# A minibinder against a sigma-70 region 4 protein

The starting design is a 92-residue minibinder that lays its β-sheet across helices of the target, an RNA polymerase sigma-70 region 4 domain-containing protein. Every structure and binding outcome here comes from computation, not experiment.

Target sequence: MFEINMTINEQLRNARDLKPFIDSLEVELVQVREQFKSQPALLAPQETEILTAIREITARRQYMADLINQLPDKAQRDLLTAQYIEGIKTKNLADALCLNNRELQNIHRKAIRNLEQLKQLECS

Starting binder: MSEEIKKILEKALEIVKEAIKKGEYYNTVEADNGIFLGFRPPPFKDENGNTVRMFAIAPRDEDDNLIVFIYLRIIDEKGDAISEEFPAKIEE

Modelled complex:
């Protein structure tokens, strides 16, 4: 099923999970370059295909990073960036950000609400 | 989305689901939130003769409500292409 109308939470999780997609494609690029390094006519179309995918998927992640960076509150930006762009696991966020779990939950809830408001303004 | 693109996406999703079930991945990557499998199924032709190429990624250890990401490149007979990428939810 295709997800056209995603919540902010879904978009953030997708941006996080696109990082391993890019990593997988970068590994494939190295492998293709090695496999076909003496066969440029076979290499070129595969290299182009993989680089195009990397570029377009990176742009989708960058859109979410740019949206996060529009938040005026630094704690909110740092939390969402660490969690969804850098991909730091939830259990490690408190230590990475020097916060307790209650502070994390409060900042996260406010950040999501504010990000939803920012996105609605972009659509109007 | 046009009905043409929608049919292509539905077929692409079916192909990716089969690749996941068969374990036909080309690599694995480790991320902080788990292990992921990369898929590059064979291209197919749509109803208009366009070649559809794809990459996909899926988490290895998810059993329910699996979200995969599919990148499609749709290439017409002249070689002109459009690209689409989506999260897609697989419900089993």
């Amino acid at each position: 099923m295709f997800e056209i109308n995603m919540t902010i939470n879904e978009q953030l999780r997708n941006a996080r999970d696109l990082k391993p997609f890019i990593d997988s494609l970068e590994v494939e690029l190295v492998q293709v370059r090695e496999q076909f390094k003496s066969q440029p006519a076979l290499l070129a179309p595969q290299e182009t295909e993989i680089l195009t995918a990397i570029r377009e998927i990176t742009a989708r992640r960058q859109y979410m990073a740019d949206l996060i960076n529009q938040l005026p509150d630094k704690a909110q930006r740092d939390l969402l960036t660490a969690q969804y762009i850098e991909g730091i696991k939830t259990k490690n966020l408190a230590d990475a950000l020097c916060l307790n779990n209650r502070e994390l939950q409060n900042i996260h809830r406010k950040a999501i609400r504010n990000l939803e408001q920012l996105k609605q303004l972009e659509c109007s | 989305m046009s009905e043409e693109i929608k049919k292509i996406l539905e077929k692409a999703l079916e192909i990716v689901k089969e690749a996941i079930k068969k374990g036909e991945y080309y690599n694995t990557v480790e991320a902080d939130n788990g292990i992921f499998l990369g898929f590059r199924p064979p291209p197919f032709k749509d109803e208009n003769g366009n070649t559809v190429r794809m990459f996909a990624i899926a988490p290895r250890d998810e059993d329910d409500n699996l979200i995969v990401f599919i990148y499609l490149r749709i290439i017409d007979e002249k070689g002109d292409a459009i690209s689409e990428e989506f999260p897609a939810k697989i419900e089993e």

The binder's Phe55, Ile57, Phe69 and Tyr71 gather around target Phe21, while its Val29, Ala31 and Phe36 cover target Pro20. Among the polar contacts, binder Tyr26 and Asn27 hydrogen-bond to target Ser24, and binder Arg40 forms salt bridges with target Glu28 and Glu49. Each round makes one mutation in the parent, the best binder so far.

## 1. Phe55 to Val

What happens when Phe55, on strand 4, becomes valine?

Predicted affinity decreases sharply, and the parent stays. The phenyl ring lies against target Phe21, Leu25, Glu49, Ile50 and Ala53, whereas the valine variant cannot be placed reliably on the target. Valine is hydrophobic too, but probably too short to reach across this patch.

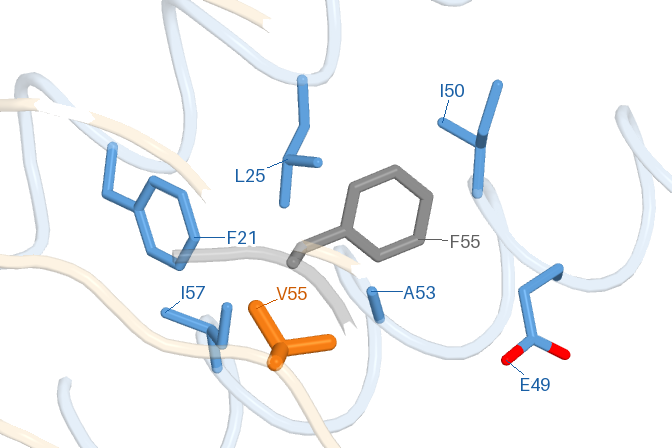
Phe55 to Val, with the old side chain in gray, the new one in orange, and target residues including Phe21, Leu25 and Ile50 in blue. Here and below, any dashes link polar atoms that lie close in one sampled model; the text goes by what most predictions agree on, which may be fewer bonds.

## 2. Asn27 to Gln

How does a longer amide fare at this strand 1 position?

It is strongly disfavored by the calculation, so Asn27 remains. Asparagine hydrogen-bonds to both the backbone and the side chain of target Ser24. With glutamine, no dependable bound arrangement emerges, suggesting that the extra methylene puts the amide out of register.

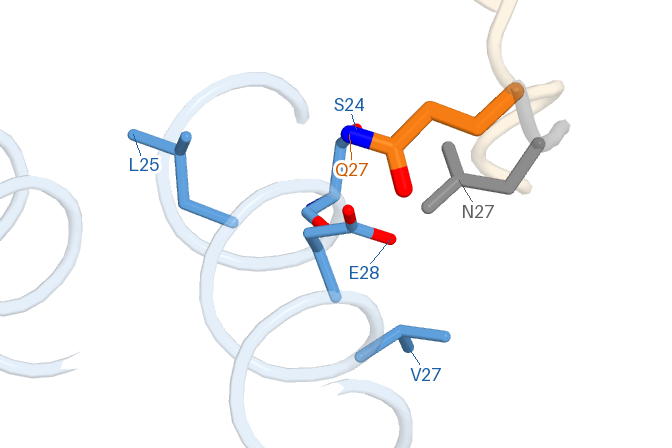
Asn27 to Gln, overlaid on the parent's pose, near target Ser24, Leu25, Val27 and Glu28.

## 3. Phe69 to Thr

What follows from putting threonine in place of Phe69 on strand 5?

Predicted binding is greatly reduced, and the mutation is dropped. Phenylalanine covers target Asn14, Asp17, Leu18 and Phe21, along one face of a helix. The threonine variant's placement is uncertain, plausibly because a small polar side chain leaves that face exposed.

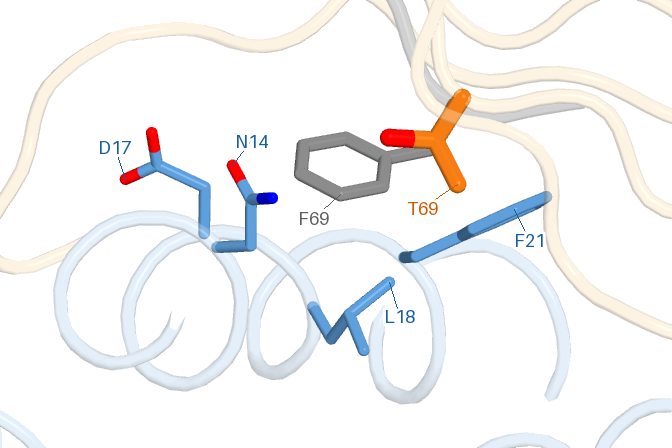
Phe69 to Thr, superposed on the parent's pose, beside target Asn14, Asp17, Leu18 and Phe21.

## 4. Phe55 to His

How does histidine compare with phenylalanine at position 55?

Predicted binding is essentially unchanged, and the parent keeps Phe55. Histidine still touches target Phe21 and Leu25, giving up Glu49, Ile50 and Ala53 but hydrogen-bonding to Glu28. Nearby, binder Arg53 gains a salt bridge to target Glu49, while binder Arg40 loses its hydrogen bond to target Gln46. The new polar contacts may offset the lost packing.

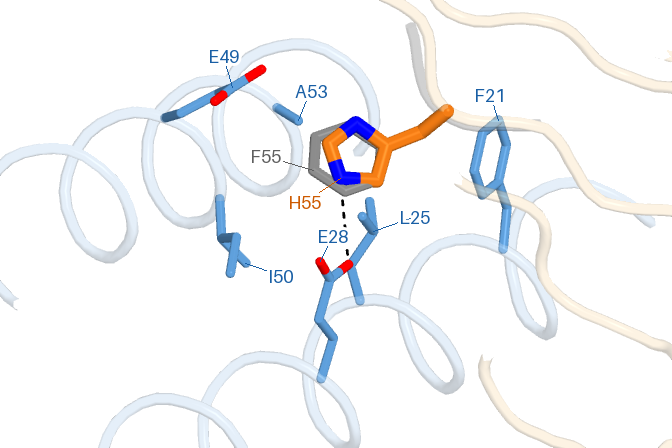
Phe55 to His among target Phe21, Leu25, Glu28, Glu49, Ile50 and Ala53.

## 5. Phe69 to Tyr

What does adding a hydroxyl to the Phe69 ring do?

Predicted affinity increases, and this variant becomes the parent. Tyrosine stays against target Asn14, Asp17 and Phe21, though not Leu18, and adds a hydrogen bond to Asp17. Binder Phe36 also gains contact with target Asp17, and binder Arg40 with target Ile50. A ring with a polar tip appears to suit a site where a carboxylate borders hydrophobic surface.

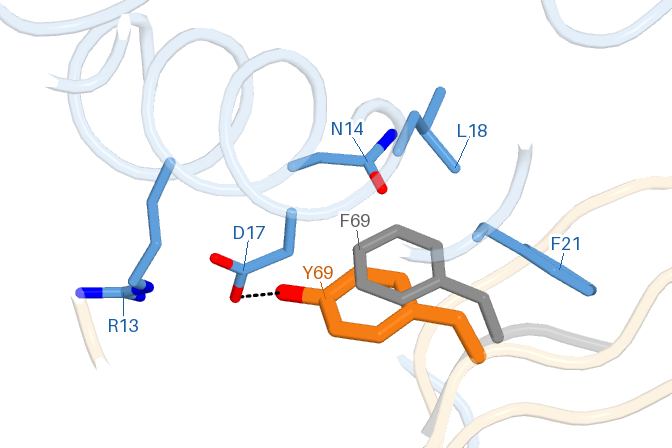
Phe69 to Tyr with target Arg13, Asn14, Asp17, Leu18 and Phe21.

## 6. Leu9 to Asn

What is the effect of asparagine in place of Leu9, in the binder's first helix?

The calculation has no clear preference, so Leu9 stays. Either side chain rests on Phe2 in a target loop, which suggests that this contact does not need a hydrophobic partner. Elsewhere, binder Arg73 picks up target Thr52, and binder Ile57 loses touch with target Pro20.

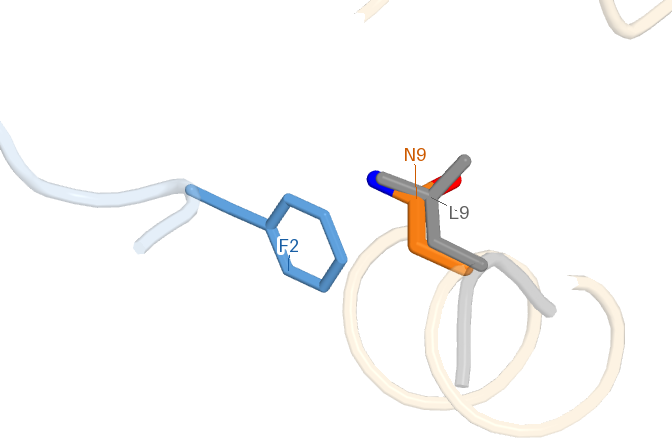
Leu9 to Asn next to target Phe2.

## 7. Tyr69 to Gln

How does the design respond when Tyr69 becomes glutamine?

Predicted affinity falls steeply, and Tyr69 is retained. Tyrosine both covers the target helix and bonds to its Asp17, while the glutamine variant yields no trustworthy complex. Glutamine can also donate hydrogen bonds, so this result, together with threonine's, points to a need for the aromatic ring.

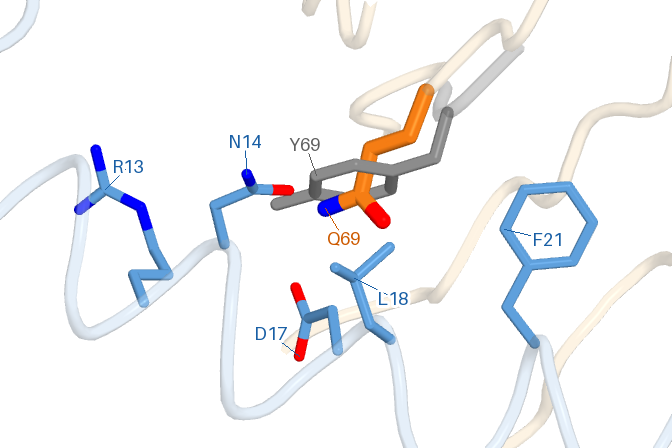
Tyr69 to Gln, laid over the parent's pose, with target Asn14, Asp17 and Phe21 among the residues shown.

## 8. Ala56 to Leu

What comes of enlarging Ala56, on strand 4, to leucine?

The mutation is disfavored by the calculation and is set aside. Both residues only graze target Phe21, so the local contacts do not explain the result. Binder Arg40 loses its salt bridge to target Glu49 and its contact with Ile50, leaning on Glu28 instead, which hints at an indirect effect.

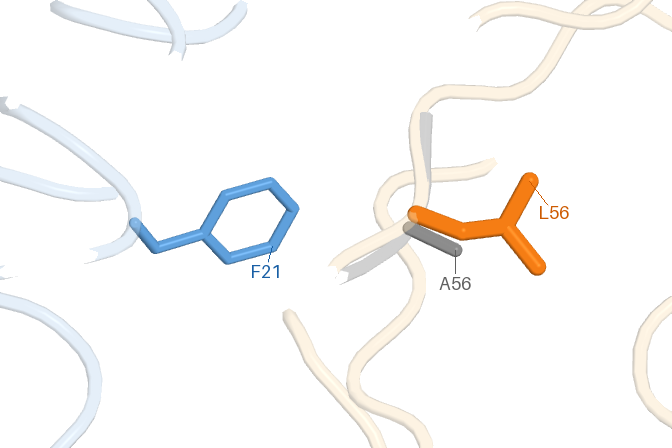
Ala56 to Leu near target Phe21.

## 9. Arg53 to Val

Where does swapping Arg53 for valine on strand 4 leave the design?

Predicted binding is severely reduced, so Arg53 stays. In the parent, arginine lies along target Glu49 and forms a salt bridge with it. The valine variant has no well-defined binding mode, perhaps because it lacks both the length and the charge to engage that glutamate.

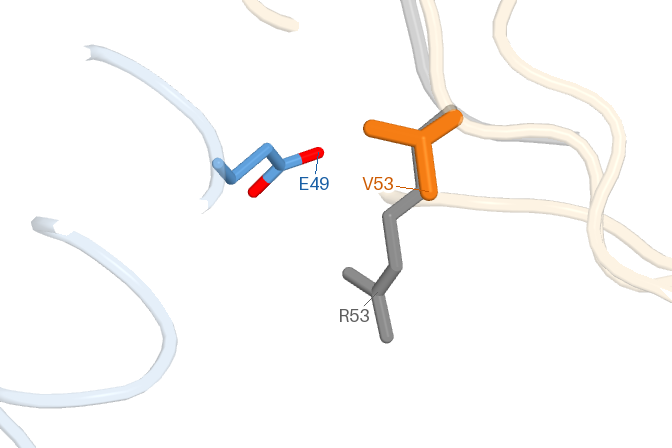
Arg53 to Val, overlaid on the parent's pose, opposite target Glu49.

## 10. Tyr71 to Met

How does methionine perform in place of Tyr71 on strand 5?

Predicted affinity decreases, and the parent stands. Tyrosine contacts target Phe21, Ala53, Glu56 and Ile57 and hydrogen-bonds to Glu56. Methionine keeps only the packing against Phe21 and Glu56, so the missing breadth and hydroxyl probably account for the drop. Binder Asp32 also gains contact with target Lys89, while binder Arg40 leaves target Ile50.

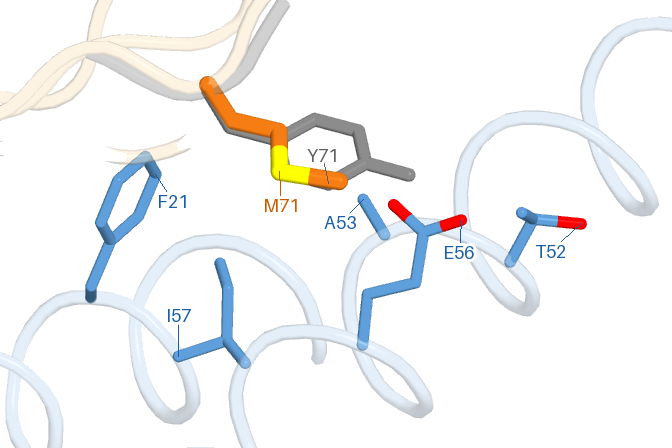
Tyr71 to Met with target Phe21, Thr52, Ala53, Glu56 and Ile57.

## 11. Lys89 to Ile

What if the binder's Lys89, on strand 6, becomes isoleucine?

Predicted binding stays about level, and lysine is kept. A backbone-to-backbone hydrogen bond with target Met1 disappears, and isoleucine finds no lasting partner. Binder Glu85 meanwhile settles against target Arg60, and binder Arg40 loses target Ile50. The bond to the target's very end seems to matter little.

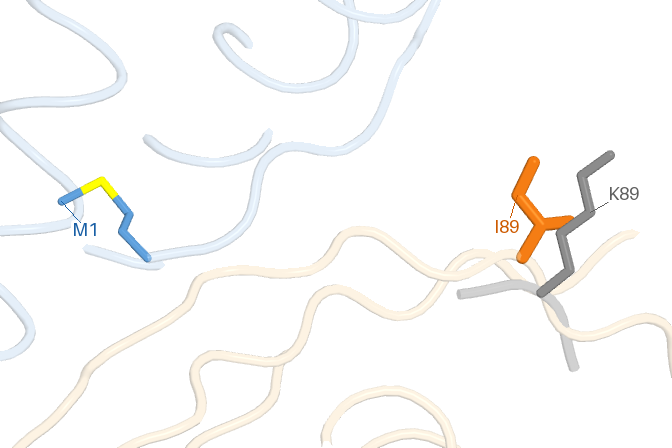
Binder Lys89 to Ile beside target Met1.

## 12. Pro59 to His

What results from replacing Pro59 on strand 4 with histidine?

Predicted binding is improved, and His59 joins Tyr69 in the parent. Proline makes no persistent contact with the target, whereas histidine hydrogen-bonds to target Asp17. An additional donor for that carboxylate is the likely benefit. Elsewhere, binder Asp32 gains packing against target Lys89, and binder Arg40 parts from target Ile50.

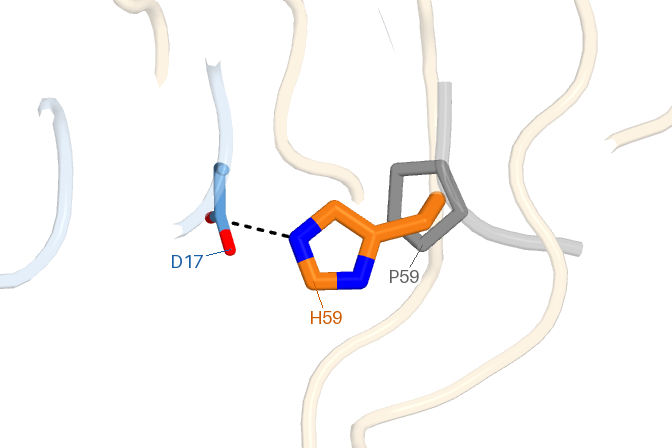
Pro59 to His with target Asp17.

## 13. Phe55 to Arg

How does arginine fare at position 55?

Predicted affinity barely moves, so Phe55 remains. Arginine still reaches target Phe21 and trades the ring's other packing for contact with Glu28 and salt bridges to Glu28 and Glu49. Binder Tyr26 switches its hydrogen bond from target Ser24 to Glu28, and binder Arg40 loses its bond to target Gln46. As with histidine, polar contacts seem able to compensate when the side chain extends far enough.

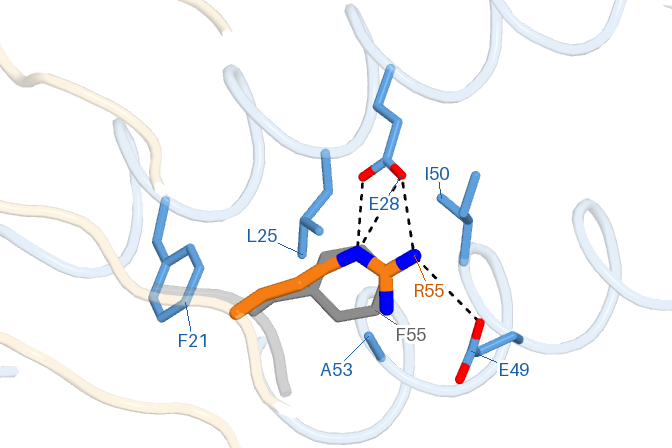
Phe55 to Arg among target residues including Phe21, Glu28 and Glu49.

## 14. Ile57 to Val

What does trimming the binder's Ile57, on strand 4, to valine do?

It leaves predicted binding much the same, and isoleucine stays. Valine holds on to target Phe21 but not Pro20, so that second contact looks dispensable. Strand 6 contacts also shift: binder Pro87 moves from target Asn14 to Leu18, and binder Glu85 loses target Leu18 and its salt bridge to Arg60.

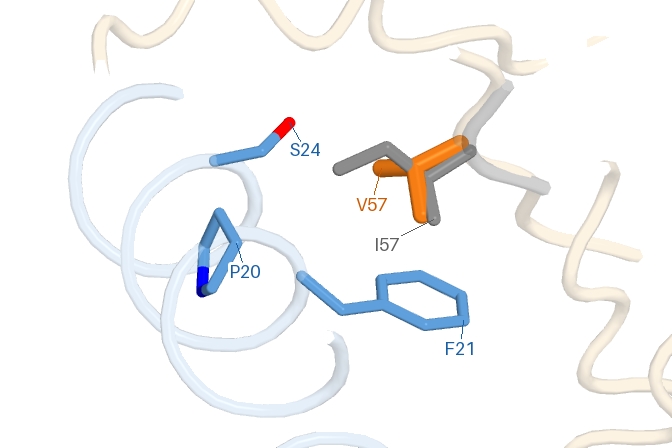
Binder Ile57 to Val near target Pro20, Phe21 and Ser24.

## 15. Glu85 to Leu

What happens when leucine replaces Glu85 on strand 6?

The calculation favors the mutation, which passes into the parent. Glutamate touches target Leu18 and engages target Arg60 through a salt bridge and a backbone hydrogen bond. Leucine gives up those polar links and nestles against both residues. A nonpolar side chain may better match Leu18 and the aliphatic stem of Arg60, and exposed salt bridges often contribute little.

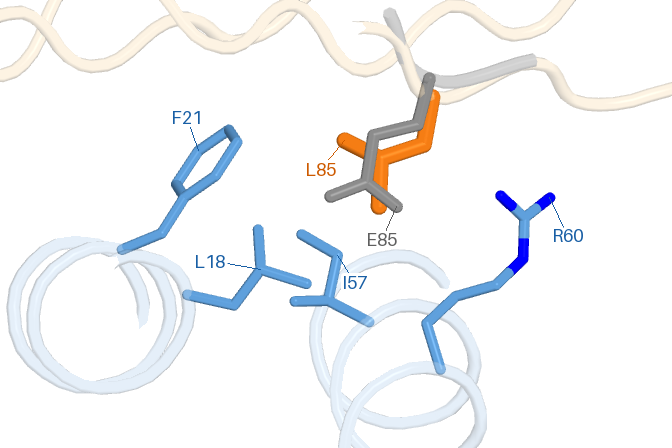
Glu85 to Leu with target Leu18, Phe21, Ile57 and Arg60.

## 16. Val29 to Ile

How does isoleucine compare with Val29 on strand 1?

Predicted affinity is about the same, and valine is retained. Both side chains meet target Pro20, Asp23 and Ser24, while binder Ala31 loses contact with Pro20 in the variant. The added methyl group apparently finds nothing new to cover.

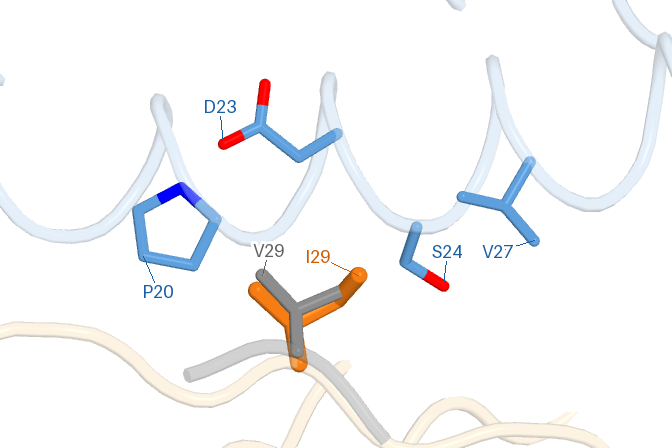
Val29 to Ile beside target Pro20, Asp23, Ser24 and Val27.

## The resulting design

The best design overall carries Phe69 to Tyr, Pro59 to His and Glu85 to Leu. Its interface is modelled with confidence, and its predicted binding is far better than that of the start.

Final binder: MSEEIKKILEKALEIVKEAIKKGEYYNTVEADNGIFLGFRPPPFKDENGNTVRMFAIAHRDEDDNLIVYIYLRIIDEKGDAISELFPAKIEE

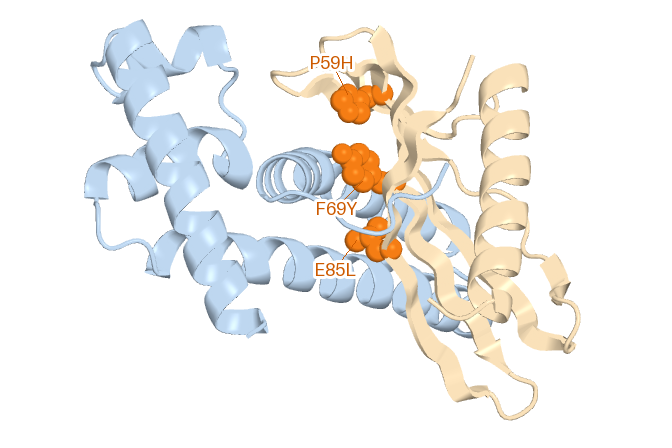
The whole final complex, with the target in pale blue, the binder in pale orange, and the side chains that differ from the start as orange spheres.

## What this target wants from a binder

The predictions favor large side chains around target Phe21, at binder positions 55, 69 and 71. Position 69 appears to need an aromatic ring, ideally tyrosine, which also bonds to target Asp17. At 71, tyrosine is preferred to methionine and bonds to target Glu56. Position 55 accepts phenylalanine, histidine or arginine, all of which reach Phe21.

Around that center, the calculation favors Asn27 for target Ser24, Arg53 for target Glu49, His59 for target Asp17, and Leu85 for target Leu18 and Arg60. It is largely indifferent to the substitutions tried at binder positions 9, 29, 57 and 89.

The predictions argue most strongly against valine at 53 or 55, threonine or glutamine at 69, and glutamine at 27. They also disfavor leucine at 56, although that position scarcely meets the target.